Mutating a helical minibinder against the UPF0235 protein EPN97_10845

The target, from Alphaproteobacteria: MPFKIHKQGVTVNVRLTPGARHDGIAGVVDAGDGKKALKISVRSPPEDGKANKELLALLAQEWGLPKSAFSLLSGDTNRQKVVLVAGDGQALFAQLAAWSASLD

The starting binder, 89 residues long: MLEEVKRLLEAVQDFATAFYEFIDSEMRPISRRLRELRSKGEPSEEDRREIRFLKAELRFLAAIMTAFAVVMSAIERTLERMIEELERQ

The predicted pose of the binder on its target:
């Protein structure tokens, strides 16, 4: 799974495609070295953190969580990102695990 | 004592992750079958019964993860408090 329990909540590995024709979560992909990531596309361009902001908003809406709970732990400009979802790590992991079972 | 508590916290987190991954793997074929049945046009009576059953199974598995998460969260918070106290000494 692309999720890991963190002291402050859950981390989510993301492979982001900015400037896409469609916004969306394409599923779970291999990110190398046995790691998994959510493959996510956003329409926003990568400049000025626009794609990052759209990414966080998309996830917040998808999971029904407040946007304020989301932040980037990895601030790099590359397509591989780590998102922190602040909250109870066990409860969040259980929620996201159940949600990910609906992906194919 | 500090290192022992840290090791226990890691073990609790690893166990919880493995449990969620197992339940997720059990839910996936159920979710897939449910989507197949819902993609049909007009469901038969047998299809409607199966849909109800699959939804009940998914609710049960989700409830198990939720209940487990409550317990693991309580254990985790206790261990985290112990670590913070020991680090102050």
């Amino acid at each position: 799974m692309p999720f890991k329990i963190h002291k402050q909540g859950v981390t989510v590995n993301v492979r982001l495609t900015p400037g896409a024709r469609h916004d969306g979560i394409a599923g779970v992909v291999d990110a190398g070295d046995g790691k998994k990531a959510l493959k996510i596309s956003v329409r926003s361009p990568p400049e000025d953190g626009k794609a990052n902001k759209e990414l966080l908003a998309l996830l917040a809406q998808e999971w029904g969580l407040p946007k304020s709970a989301f932040s980037l732990l990895s601030g790099d400009t590359n397509r591989q990102k780590v998102v922190l979802v602040a909250g109870d790590g066990q409860a969040l992991f259980a929620q996201l695990a159940a949600w990910s079972a609906s992906l194919d | 004592m500090l290192e022992e508590v840290k090791r226990l916290l890691e073990a609790v987190q690893d166990f919880a992750t493995a449990f969620y991954e197992f339940i997720d793997s059990e839910m996936r074929p159920i979710s897939r079958r449910l989507r197949e049945l819902r993609s049909k046009g007009e469901p038969s009576e047998e299809d409607r019964r199966e849909i109800r059953f699959l939804k009940a199974e998914l609710r049960f598995l989700a409830a198990i993860m939720t209940a487990f998460a409550v317990v693991m969260s309580a254990i985790e918070r206790t261990l985290e408090r112990m670590i913070e106290e020991l680090e102050r000494q």

The site was mainly the target's C-terminal helix, flanked by loop residues D88 and D104, with M1 nearby. From binder helix 1, Y20 lay against target Q90, F93 and A94, while R28 and R35 reached the site's C-terminal end. Helix 2 set M65 against target A98 and S73 against D88 and Q90. All structures and binding effects here come from computation rather than measurement. Each step mutated the template, meaning the best binder so far.

Step 1. With S73A/E76Q, predicted affinity decreased relative to the template. S73 had hydrogen-bonded to target D88 and rested against Q90, while E76 only grazed I5 and Q90. The variant could not be placed reliably. Losing the serine hydroxyl may have mattered, but the mutations were not separated.

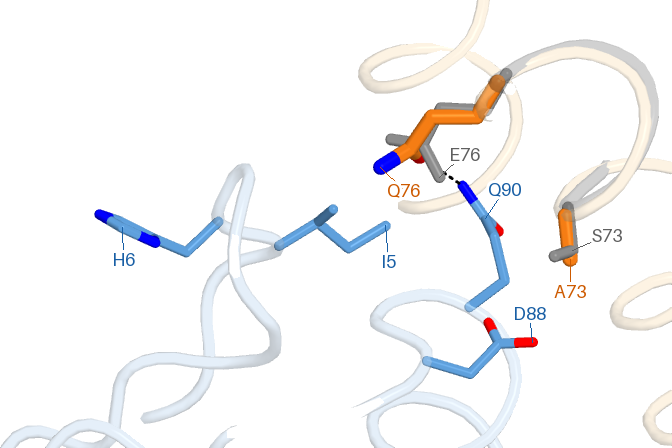
S73A/E76Q near target D88 and Q90, with old side chains gray, new ones orange and target residues blue. These views use one predicted model apiece and draw its polar contacts as dashes; the text goes by what most predictions agree on, which may be fewer bonds.

Step 2. With Y20M/T66K, the binder was predicted to bind much less tightly, and its position became uncertain. Y20 had hydrogen-bonded to target Q90 and covered F93 and A94, whereas T66 had no steady contact. Methionine offers neither ring nor hydroxyl, though the added lysine could also have contributed.

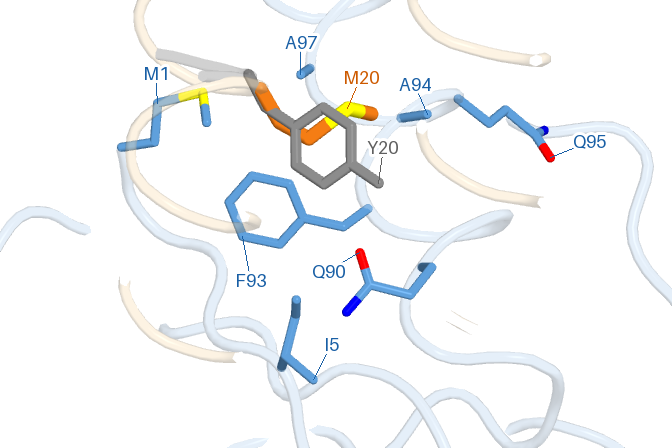
Y20M overlaid on the template's pose, near target Q90, F93 and A94.

Step 3. Carrying R32E, the binder was expected to attach far less firmly, with no dependable binding mode. R32 had only brushed target D104, too little contact to explain this. Repulsion between the new carboxylate and D104 is one possibility.

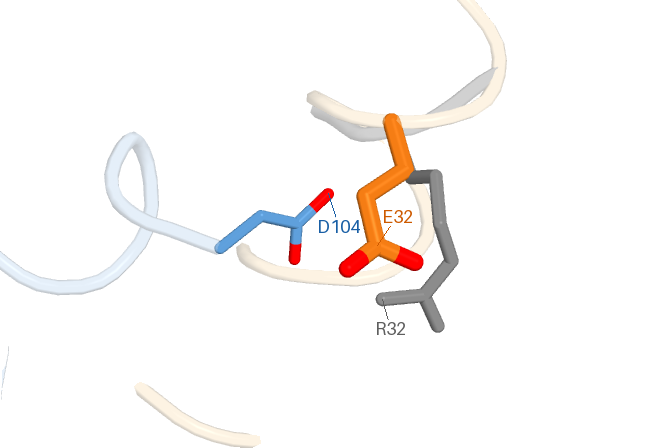
R32E overlaid on the template's pose, near target D104.

Step 4. M65K underperformed the template by a wide margin in the prediction. M65 had packed against target A98, and the variant found no convincing placement. An alanine methyl suits a nonpolar partner and presumably could not compensate for partly burying a charge.

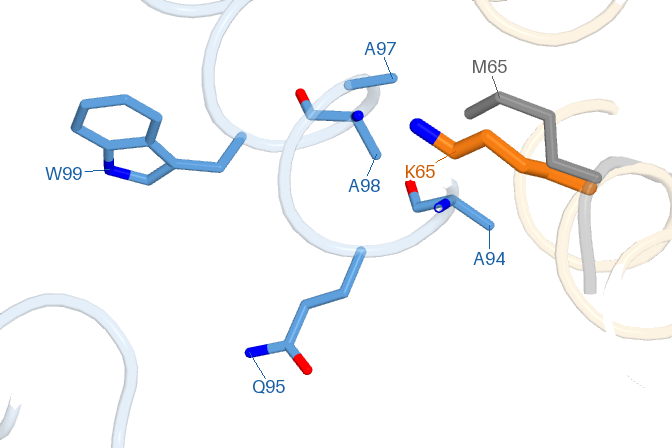
M65K overlaid on the template's pose, near target A94, A97 and A98.

Step 5. Versus the template, T17V/T78V was predicted to bind better and was carried forward. T17 had scarcely reached target I5 and F93, but V17 packed against both. Valine keeps threonine's shape while trading its hydroxyl for a methyl, a sensible match for this hydrophobic patch. Position 78 had no steady contact either way, although an indirect contribution remains possible.

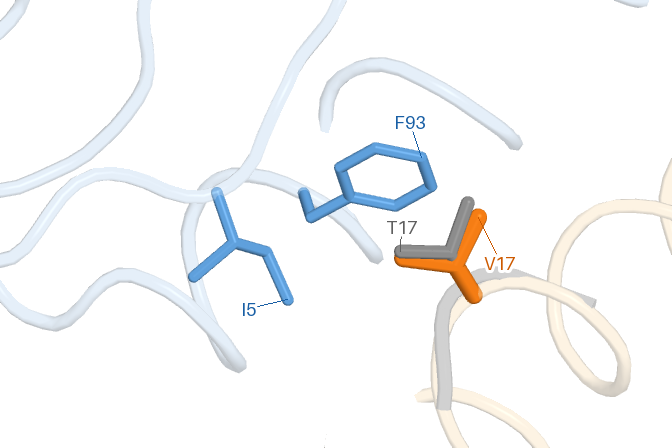
T17V beside target I5 and F93.

Step 6. R28K/S31D left the template as much the better predicted binder. R28 had lain on target A101, and S31 just touched A101 and S102. The variant's placement was unresolved. Lysine lacks arginine's broad guanidinium group, and aspartate added negative charge near the target's acidic terminus, so either could have hurt.

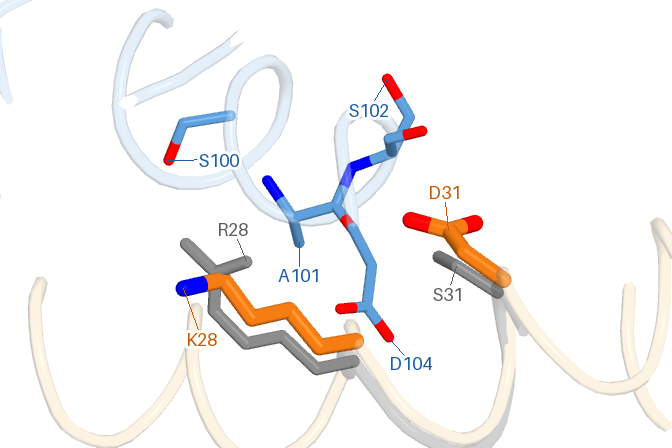
R28K/S31D overlaid on the template's pose, near target A101, S102 and D104.

Step 7. Computed affinity fell sharply following R32Q/S73K, leaving no trustworthy arrangement. R32 had no steady contact in this template, while S73 still hydrogen-bonded to target D88. Lysine might seem a natural partner for aspartate, but it may have been too long here, or the lost arginine may have mattered.

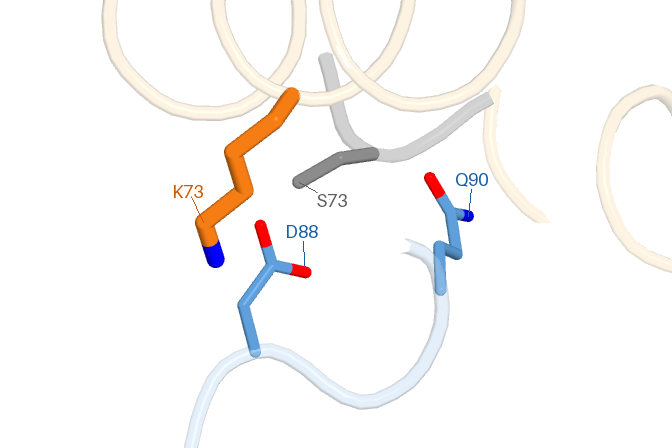
S73K beside target D88 and Q90.

Step 8. With Q13T/A69Y, the modelled binder held the target much less tightly and had no well-defined position. Q13 had been marginal to target I5 and Q90, but A69 sat directly against Q90. A tyrosine ring plausibly overfilled that space, although it was not tested alone.

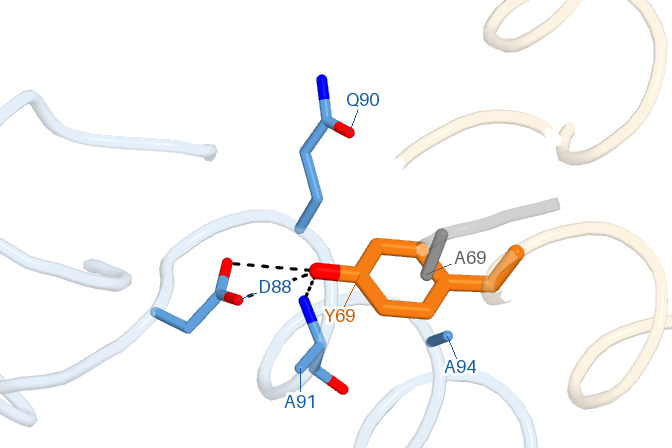
A69Y beside target Q90, A91 and A94.

Step 9. Carrying Q13V/A16S, the binder was expected to attach more firmly, and it became the template. V13 packed against target I5, which glutamine had only skimmed, extending the hydrophobic contact made by V17. S16 turned alanine's glancing contact with target Q90 into a hydrogen bond, with little added bulk. Either or both could explain the gain.

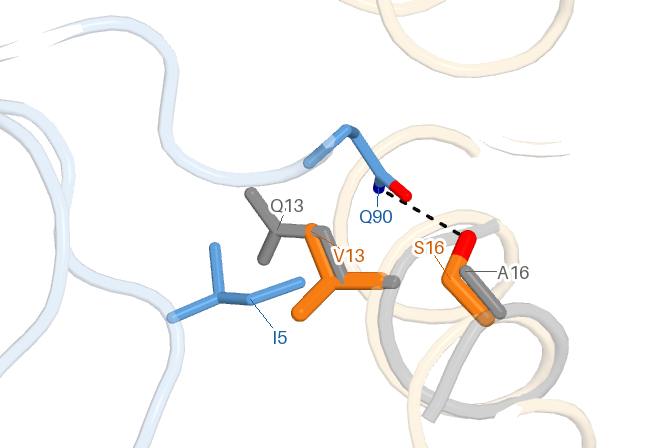
Q13V/A16S beside target I5 and Q90.

Step 10. D24E outperformed the template in the prediction and was kept. D24 had touched target M1 and hydrogen-bonded to S100 and the A101 backbone. E24 gave up the backbone bond, retained the other contacts and packed against A97 and A101, probably helped by its extra methylene. Binder R28 also gained a hydrogen bond to the target's L103 backbone.

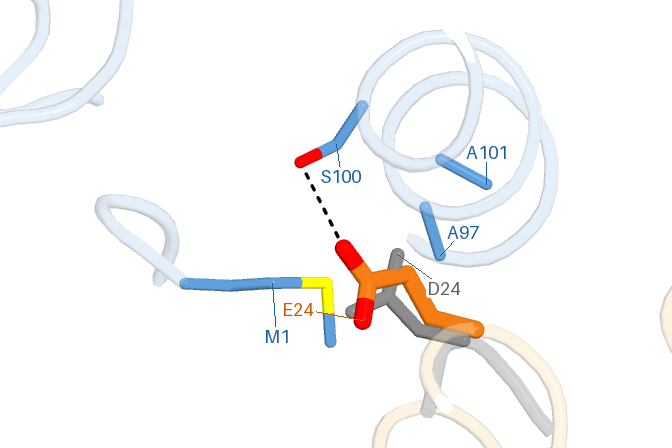
D24E among target M1, A97, S100 and A101.

Step 11. Versus the template, S16Q/V17E was predicted to bind far worse, without a credible docking position. S16 had bonded to target Q90, and V17 had covered I5 and F93. Glutamine may have been too bulky for the serine's place, and glutamate brought charge to a hydrophobic patch.

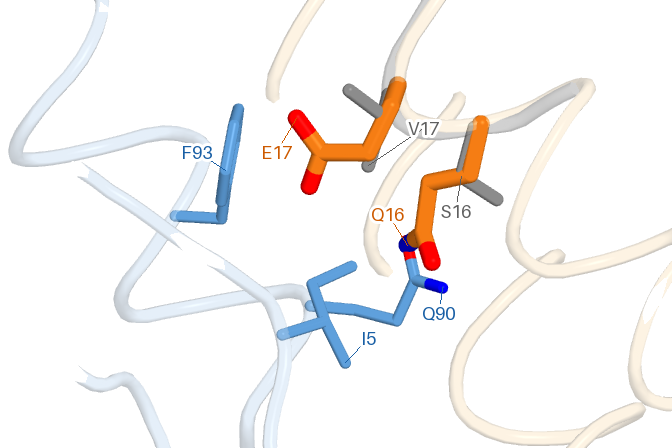
S16Q/V17E overlaid on the template's pose, near target I5, Q90 and F93.

Step 12. Against V17Y/Y20M, the template remained by far the better computed binder. Y17 kept valine's contact with target F93 but lost I5. M20 still covered F93 and A94 but lacked tyrosine's hydrogen bond to Q90. Farther along, binder E24 lost its bond to target S100, and R28 its bonds to the S100 and L103 backbone, suggesting that the helix had shifted.

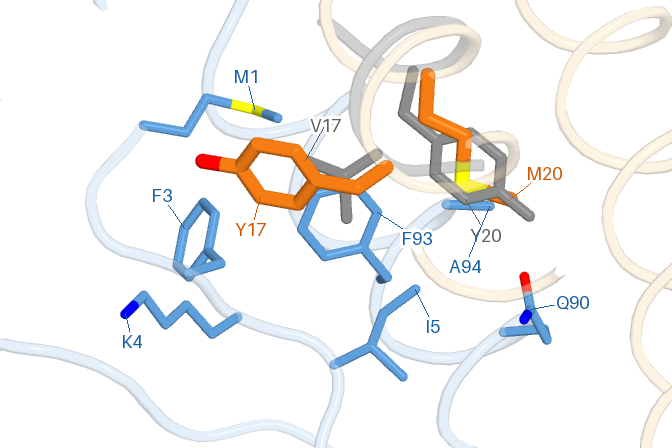
V17Y/Y20M beside target I5, Q90, F93 and A94.

Step 13. Predicted affinity decreased following E24D/T66K. D24 recovered its bond to the target's A101 backbone but lost contact with A97, and binder R28 lost its bond to the L103 backbone. K66 made no steady contact where threonine had grazed target A94. Despite the second mutation, this agreed with the preference for glutamate in step 10.

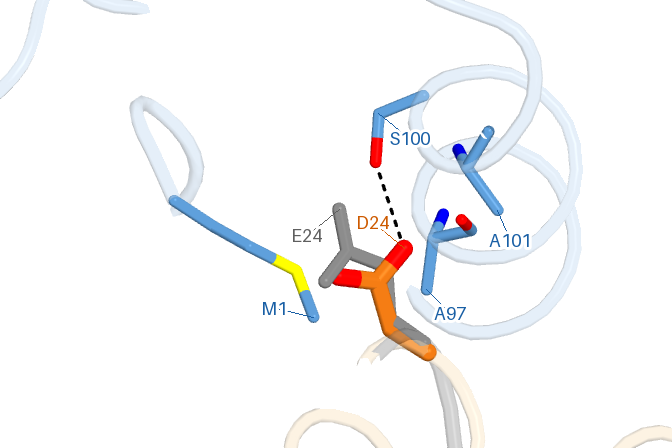
E24D among target M1, A97, S100 and A101.

Step 14. With Y20F/R35Y, the binder was predicted to bind less tightly. F20 preserved the packing on target F93 and A94 but had no hydroxyl for Q90. R35 had formed a salt bridge with target D104 and a hydrogen bond to the S102 backbone, whereas Y35 made no steady contact. Both losses probably counted, in unknown proportion.

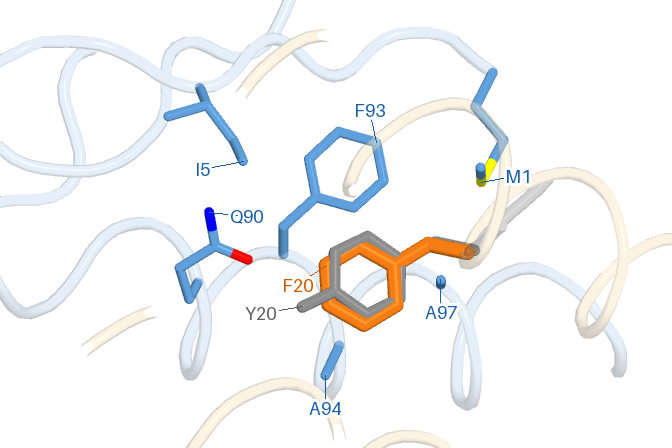
Y20F beside target Q90, F93 and A94.

Step 15. Carrying E21V/M65R, the binder was expected to attach far less firmly and could not be positioned with confidence. E21 had rested on target M1, and M65 on A97 and A98. As in step 4, a charge on this alanine surface was the likely problem, though E21V may have contributed.

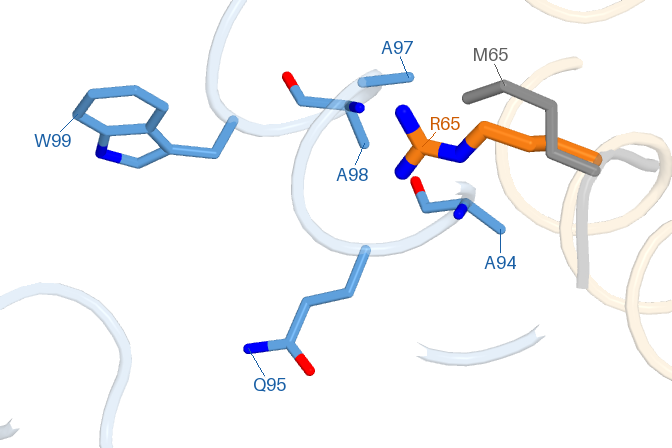
M65R overlaid on the template's pose, near target A97 and A98.

Step 16. Y20L/A62F fell far short of the template in the prediction, with no reliable binding geometry. Leucine could not supply Y20's hydrogen bond to target Q90 or its flat face for F93 and A94. A62 had only just reached target A98, and phenylalanine may have crowded that gap.

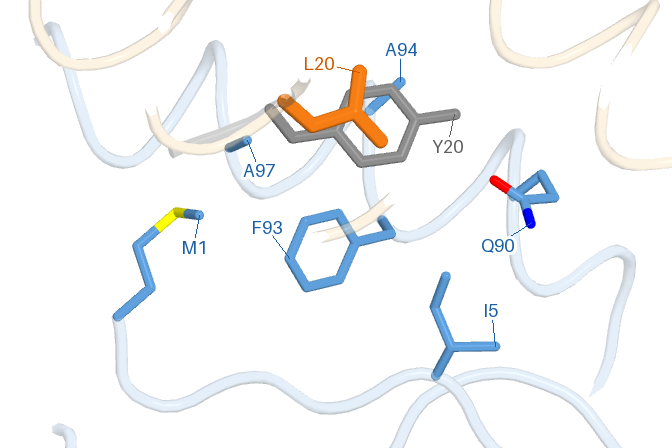
Y20L beside target Q90, F93 and A94.

The best design came from step 10 and carried Q13V/A16S/T17V/D24E/T78V. It was predicted to bind far better than the start, with a confidently modelled interface.

Its sequence: MLEEVKRLLEAVVDFSVAFYEFIESEMRPISRRLRELRSKGEPSEEDRREIRFLKAELRFLAAIMTAFAVVMSAIERVLERMIEELERQ

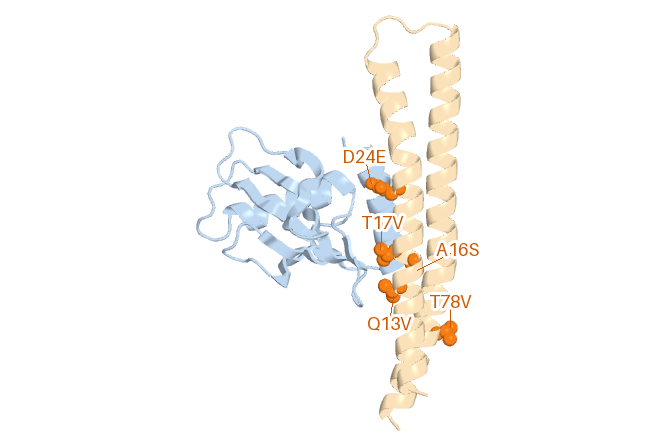
The final complex, with the target pale blue, the binder pale orange and side chains differing from the start as orange spheres.

The predictions favor compact hydrophobic side chains at binder positions 13 and 17, against target I5 and F93, and methionines at 27 and 65, against the target helix's alanines. They favor surrounding target Q90 with hydrogen bonds from S16, Y20 and E76 and packing from A69, M72 and S73, the last also bonding to target D88. Toward the target's C terminus, they favor glutamate at 24 for A97, S100 and A101, and arginines at 28 and 35 for the exposed backbone and D104.

The clearest things to avoid are lysine at 65 and glutamate at 32, each tested alone. Paired mutations argue more tentatively against replacing Y20 or S73, putting a charge or large ring at 17, and adding bulk at 16, 62 or 69.